# Substitutions in a helical minibinder for an AraC effector-binding domain

A glutamate on a strand, in otherwise largely aromatic company, marked the binding site on the target, an AraC effector-binding domain-containing protein from Corynebacterium. The starting design, a 64-residue minibinder, laid its first helix across this site, with a few further contacts from its second. All structures and binding outcomes described here were computed rather than measured.

Target sequence: MTRDPITTSPAHIIVASRETVPVNRLQEYFDRAFTRAFEAVQSAGAQPAGPPRAYYFSPLTDVVDLAAGFPVAEEHAAAVEAAFPDLVHRIPESRVAVARHRGPYDQLGATWQEHTENVRQLGLQTGPVFWEEYVTMPTPEADPADMITDLYVTLA

Starting design: DDDDDDDLSIILMILLTLLVMFSLFKKFYKEYAKDHGEDDAEDFMKDMEEFVKELLKVVEELLK

Structure prediction before any mutation:
């Protein structure tokens, strides 16, 4: 069993606002982005097809090219696109490395570093696109050790 | 990749995830407060907000 499996991410749909955002505007972006994406999914009579996600399309600098929102099933894409044409993004099929972070969010950076190193040790290069899937929601009662975030990075 | 770029990337990933979690918790705030009381929800929000602010300061310093 490999630590960070290499697999195929199927082509899929994310309902999200794709924007290029300075770091000091990211809180305002995320507040808008998840609300707008959820509204768009509901307007089509649909539900999210999975947990919230955030996609990053270039290396992180003082400016971030990102899309945060919700996946939807293909059957709902046309309805969402008719009402909100700028919010439908088709993520192509690609090879990815996947890591599951189980633990506190302040340890997530170390997990990304390990994930990237594991890819390098396999003789592979990461591509420019990476994303997170937020499998669990934090609450005051939740043990931080039980939080789950799935990490995806495309392979070049 | 330079070692300084790796440190920035690590801290930025933590910041991004915390901003996502803060934004998502704010959306569920009413539901949570209804079940568990407004004081606990506000305390949790305050703690998250303070951590985000501290992390943003670190990121801004690294970007100089």
């Amino acid at each position: 069993m490999t630590r960070d499996p290499i697999t195929t991410s199927p082509a899929h749909i994310i309902v999200a606002s794709r924007e290029t955002v300075p770091v000091n505007r990211l809180q305002e972006y995320f507040d808008r982005a998840f609300t707008r994406a959820f509204e768009a999914v509901q307007s089509a009579g649909a539900q999210p097809a999975g947990p919230p996600r955030a996609y990053y399309f270039s290396p992180l600098t003082d400016v971030v090219d990102l899309a945060a929102g919700f996946p939807v099933a293909e059957e709902h894409a046309a309805a969402v696109e008719a009402a909100f044409p700028d919010l439908v993004h088709r993520i192509p099929e690609s090879r990815v490395a996947v890591a599951r972070h189980r633990g506190p969010y302040d340890q997530l950076g170390a997990t990304w570093q390990e994930h990237t190193e594991n890819v390098r040790q396999l003789g592979l290069q990461t591509g420019p696109v990476f994303w997170e899937e937020y499998v669990t929601m934090p609450t005051p009662e939740a043990d931080p050790a039980d939080m789950i975030t799935d990490l995806y990075v495309t392979l070049a | 990749d330079d070692d300084d770029d790796d440190d920035l990337s690590i801290i930025l990933m933590i910041l991004l995830t915390l901003l996502v979690m803060f934004s998502l918790f704010k959306k569920f705030y009413k539901e949570y407060a209804k079940d568990h009381g407004e004081d606990d929800a506000e305390d949790f929000m305050k703690d998250m907000e303070e951590f985000v602010k501290e992390l943003l300061k670190v990121v801004e310093e690294l970007l100089k």

## 1. M13N and L19Y

Against the target, the M13N/L19Y form was predicted to perform far worse than the starting design. Binder M13 had touched target L60, W112, F130 and E132, whereas asparagine reached only W112. Binder Y19 kept leucine's partners, but nearby S23 lost its hydrogen bonds to target D31. Shortening residue 13 was a plausible cause, although the substitutions were not separated.

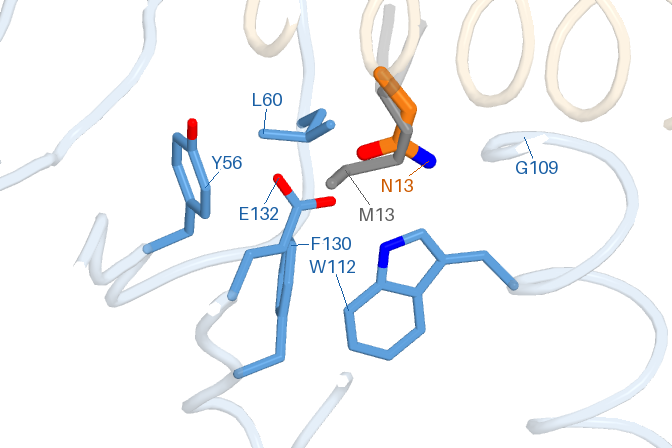
M13N near target L60, W112, F130 and E132, with the old side chain in gray, the new one in orange and target residues in blue. Only one of the repeated predictions is pictured each time, with dashes for its possible hydrogen bonds; the text follows the consensus of the predictions, so the two can differ.

## 2. F44W

The F44W variant was predicted to bind much less avidly than the working design, still the starting sequence. From the second helix, phenylalanine had rested on target loop residues P138, T139 and P140. Tryptophan touched only P140, suggesting that its larger ring fitted the loop poorly.

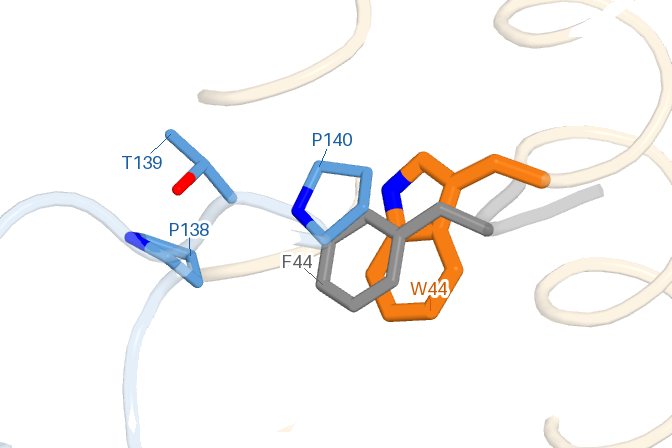
F44W beside target P138, T139 and P140.

## 3. M13R

Carrying M13R, the modelled complex appeared more stable, and this variant became the working design. Arginine kept methionine's contacts with target L60, W112 and F130 but gave up E132, so a salt bridge did not explain the gain. Its long stem and flat charged tip may have suited the aromatic surroundings.

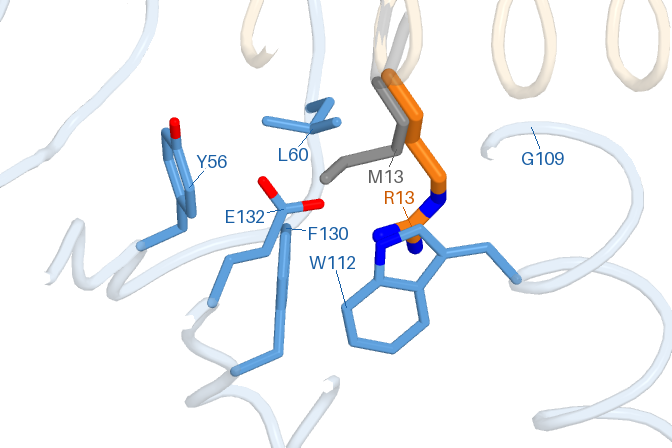
M13R with target L60, W112, F130 and E132.

## 4. L18K and V20A

L18K with V20A gave a loss in predicted affinity and was dropped. Binder residue 18 still touched target Y105, and residue 20 still touched F30, F34 and Y134. Alanine may have underfilled that aromatic pocket, or lysine may have covered Y105 less well than leucine; neither was tested alone.

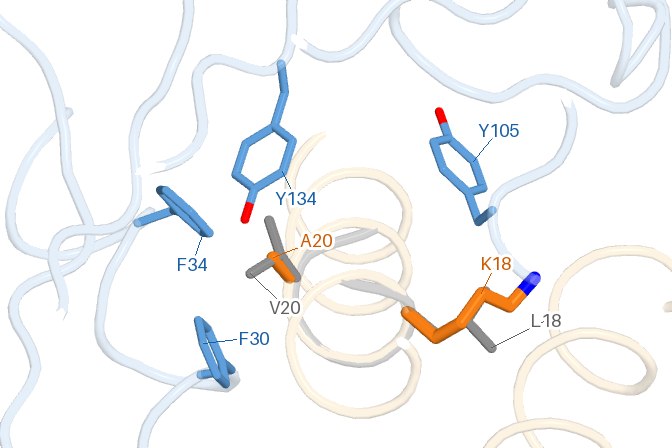
L18K and V20A with target F30, F34, Y105 and Y134.

## 5. M21A

M21A left the design a much weaker binder in the prediction. Methionine had spanned target Y105, Y134 and P138, while alanine lost Y134. A long, flexible nonpolar chain probably filled the space between these rings as a methyl group could not.

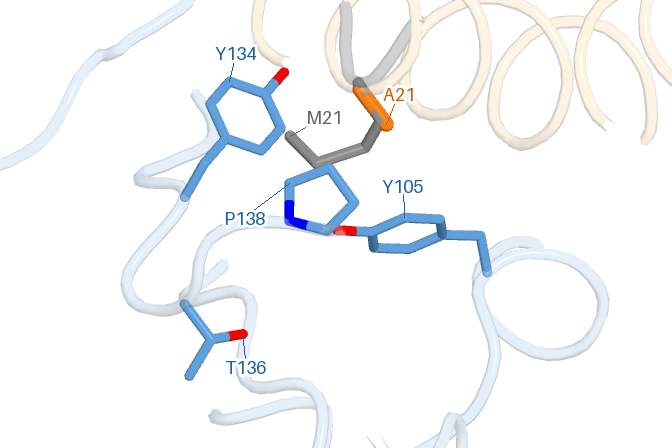
M21A among target Y105, Y134, T136 and P138.

## 6. L16P

The L16P form was predicted to perform far worse than the working design. Leucine had nestled against target L26, F30, Y56 and L60, and proline retained only the first two. Binder I10, R13 and I14 also lost contacts, consistent with distortion of the first helix by a residue that cannot donate a backbone hydrogen bond.

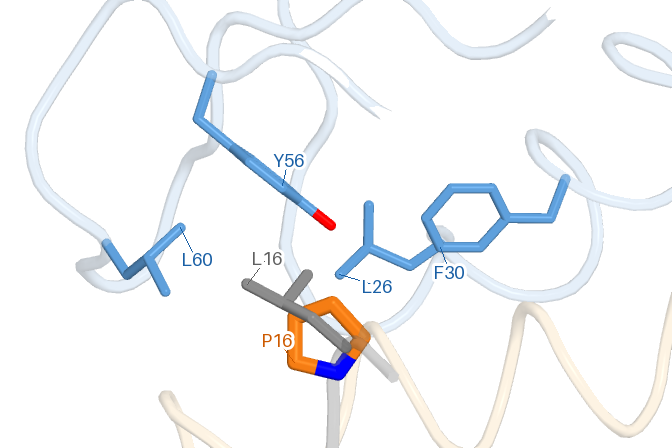
L16P with target L26, F30, Y56 and L60.

## 7. T17F and L24I

The T17F/L24I variant was expected to bind far less avidly. Binder F17 kept target Y105, L108 and Y134 and added T149, but forfeited threonine's hydrogen bond to E132. Binder I24 retained leucine's partners and added P138. Leaving the glutamate without its donor may have outweighed the extra packing, though either substitution could have contributed.

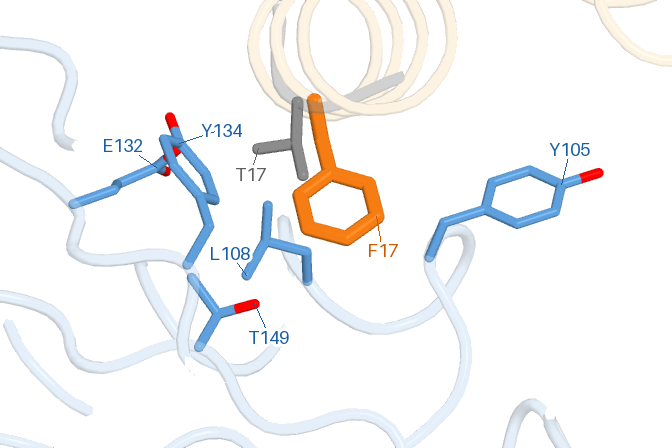
T17F with target Y105, L108, E132, Y134 and T149.

## 8. L24E

With L24E, the modelled complex appeared far less stable, and no reliable binding arrangement emerged. Leucine had lain against target F34, P52 and M137. Burying a carboxylate in this nonpolar patch would probably have been costly.

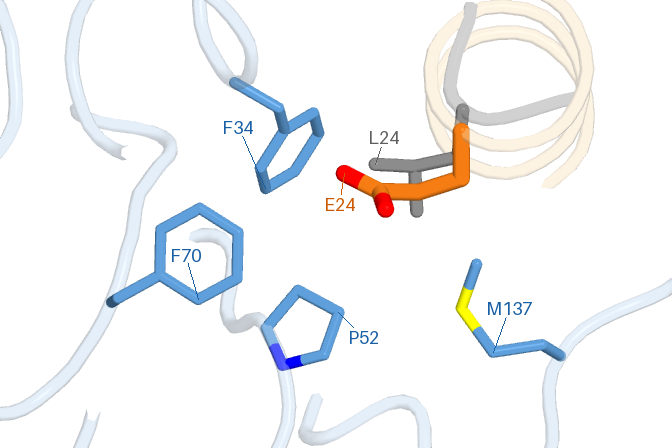
L24E near target F34, P52, F70 and M137.

## 9. F22L and K27L

F22L with K27L brought a gain in predicted affinity, and both entered the working design. Binder residue 22 went from packing on target Q27 to merely grazing it. At position 27, lysine had touched only target T35, whereas leucine also reached F34, F38 and F70; neighbouring binder F28 gained F38 too. This enlarged hydrophobic contact was a likely explanation, but neither substitution was isolated.

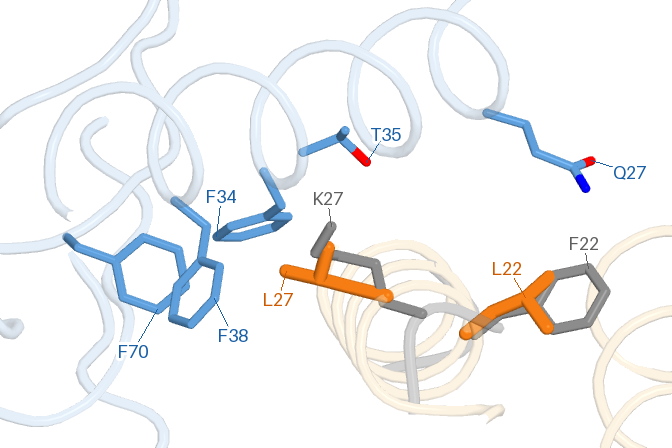
F22L and K27L with target Q27, F34, T35, F38 and F70.

## 10. V20I

V20I made the design a much weaker predicted binder. Isoleucine met the same target rings as valine, F30, F34 and Y134, while binder S23 stopped packing on target D31. These small contact changes hardly explained so large a loss; the pocket may have lacked room for an extra carbon on a rigid, branched side chain.

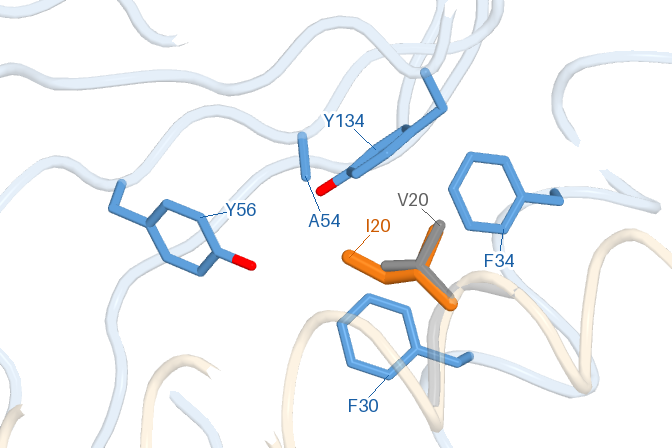
V20I with target F30, F34, A54, Y56 and Y134.

## 11. R13Q

Against the target, the R13Q form was computed to perform worse than the working design. Glutamine kept target W112 but lost L60 and F130, as asparagine had in round 1. The position therefore seemed to need the reach of methionine or arginine.

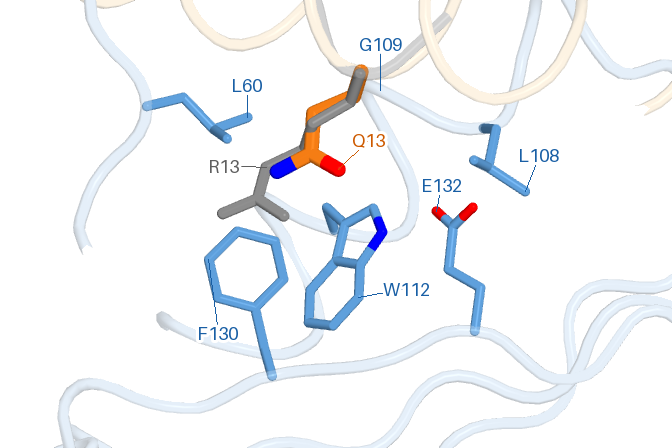
R13Q with target L60, W112, F130 and E132.

## 12. H36F

The H36F variant was predicted to bind more avidly and became the working design. Histidine had by then only brushed target E141, whereas phenylalanine lay against T139, P140 and E141. Better nonpolar coverage of this loop apparently outweighed binder Y32's loss of its P140 contact and its hydrogen bond to E141.

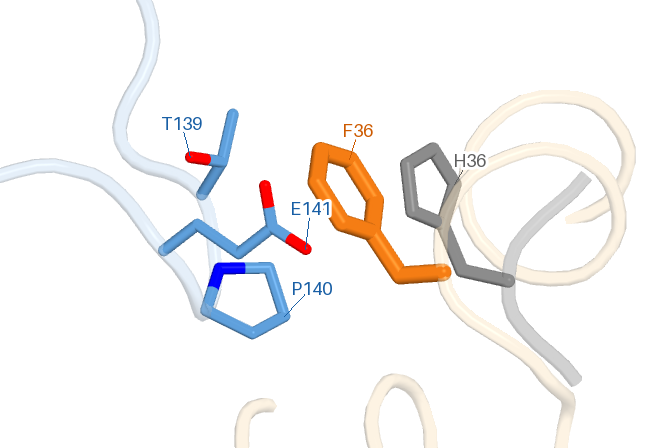
H36F beside target T139, P140 and E141.

## 13. V20E

Carrying V20E, the complex appeared less stable in the model. Glutamate kept valine's aromatic partners and formed hydrogen bonds to target Y56 and Y134, but sat close to the like-charged E132. Binder S23 also lost its hydrogen bonds to target D31. The new bonds probably failed to offset repulsion and the burial of a charge.

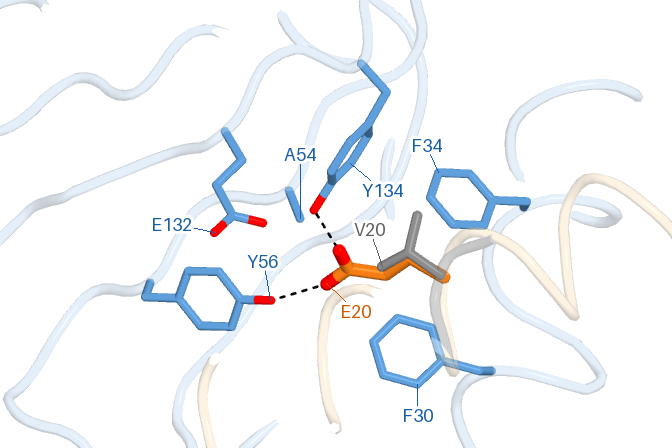
V20E with target F30, F34, Y56, E132 and Y134.

## 14. L24N and F44H

L24N together with F44H lowered predicted affinity. Binder N24 still touched target F34, P52 and M137, and H44 still touched P138, T139 and P140, but binder S23 lost its hold on target D31. Both substitutions put more polar groups on largely nonpolar surfaces, a plausible cost that could not be assigned to either alone.

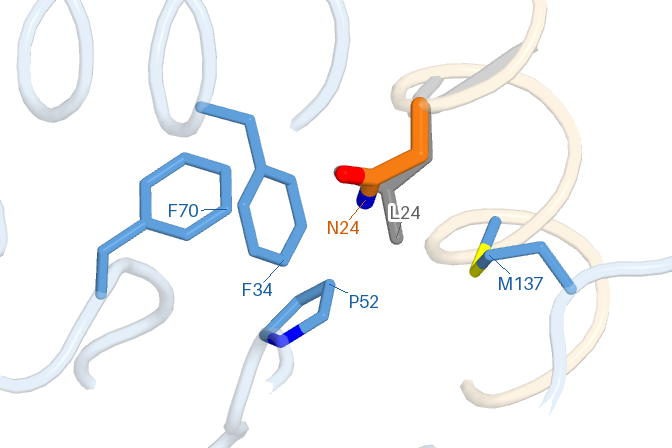
L24N with target F34, P52, F70 and M137.

## 15. I14N

I14N left predicted binding about the same and was not carried forward. Asparagine preserved isoleucine's contact with target D106 and added hydrogen bonds to the backbone of D106, L108 and G109. These bonds may only have repaid the cost of stripping water from the amide.

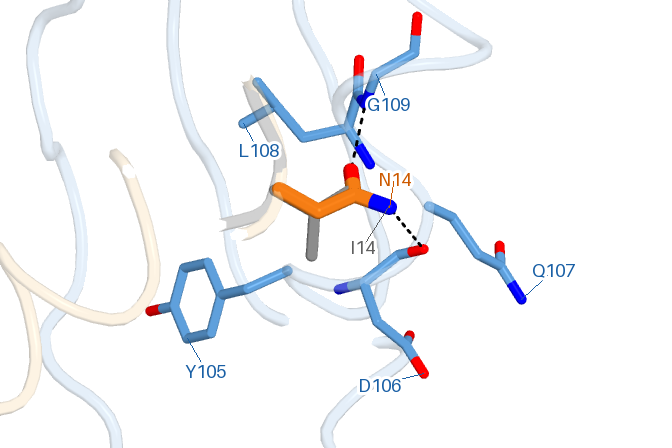
I14N beside target D106, L108 and G109.

## 16. V20R

The V20R form was predicted to perform far worse than the working design and yielded no dependable bound structure. Arginine was probably too large and polar for valine's place among target F30, F34 and Y134, even with the oppositely charged E132 nearby.

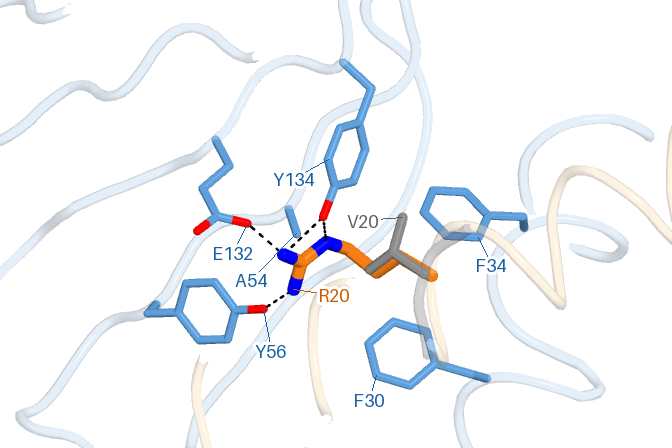
V20R with target F30, F34, Y56, E132 and Y134.

## The final design and what the target favored

The best design was that of round 12, carrying M13R, F22L, K27L and H36F. Its interface was modelled with confidence, and it was predicted to bind far better than the starting design.

Final design: DDDDDDDLSIILRILLTLLVMLSLFKLFYKEYAKDFGEDDAEDFMKDMEEFVKELLKVVEELLK

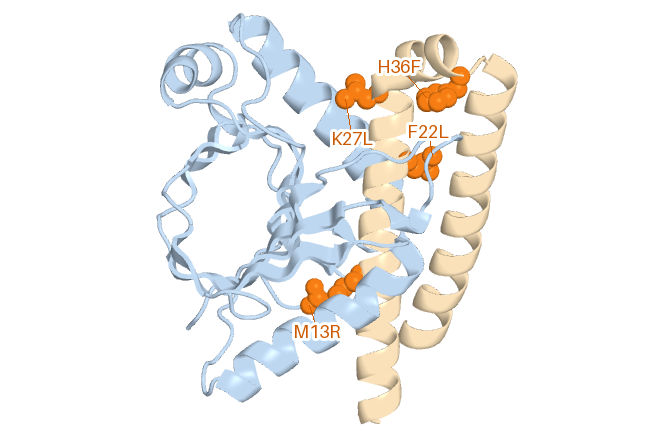
The whole final complex, with the target in pale blue, the binder in pale orange and side chains that differ from the start as orange spheres.

The predictions favored an unbroken first helix with closely fitted nonpolar side chains: binder L16 against target L26, F30, Y56 and L60, M21 across Y105, Y134 and P138, and L24 on F34, P52 and M137. Position 20 did best with valine, ahead of every smaller, larger or charged replacement tried. Position 13 favored a long side chain, preferably arginine, reaching target L60, W112 and F130, while position 14 accepted either isoleucine or asparagine.

Further along, the predictions favored phenylalanine at binder positions 36 and 44 against the target's P138–E141 loop and, on evidence from a paired substitution, leucine at 27 beside target F34, F38 and F70. The best design also retained polar links from binder T17 to target E132 and from binder S23 and K26 to target D31. The computed outcomes argued against proline at 16, charges at 20 or 24, short side chains at 13 or 21, and extra bulk at 20 or 44.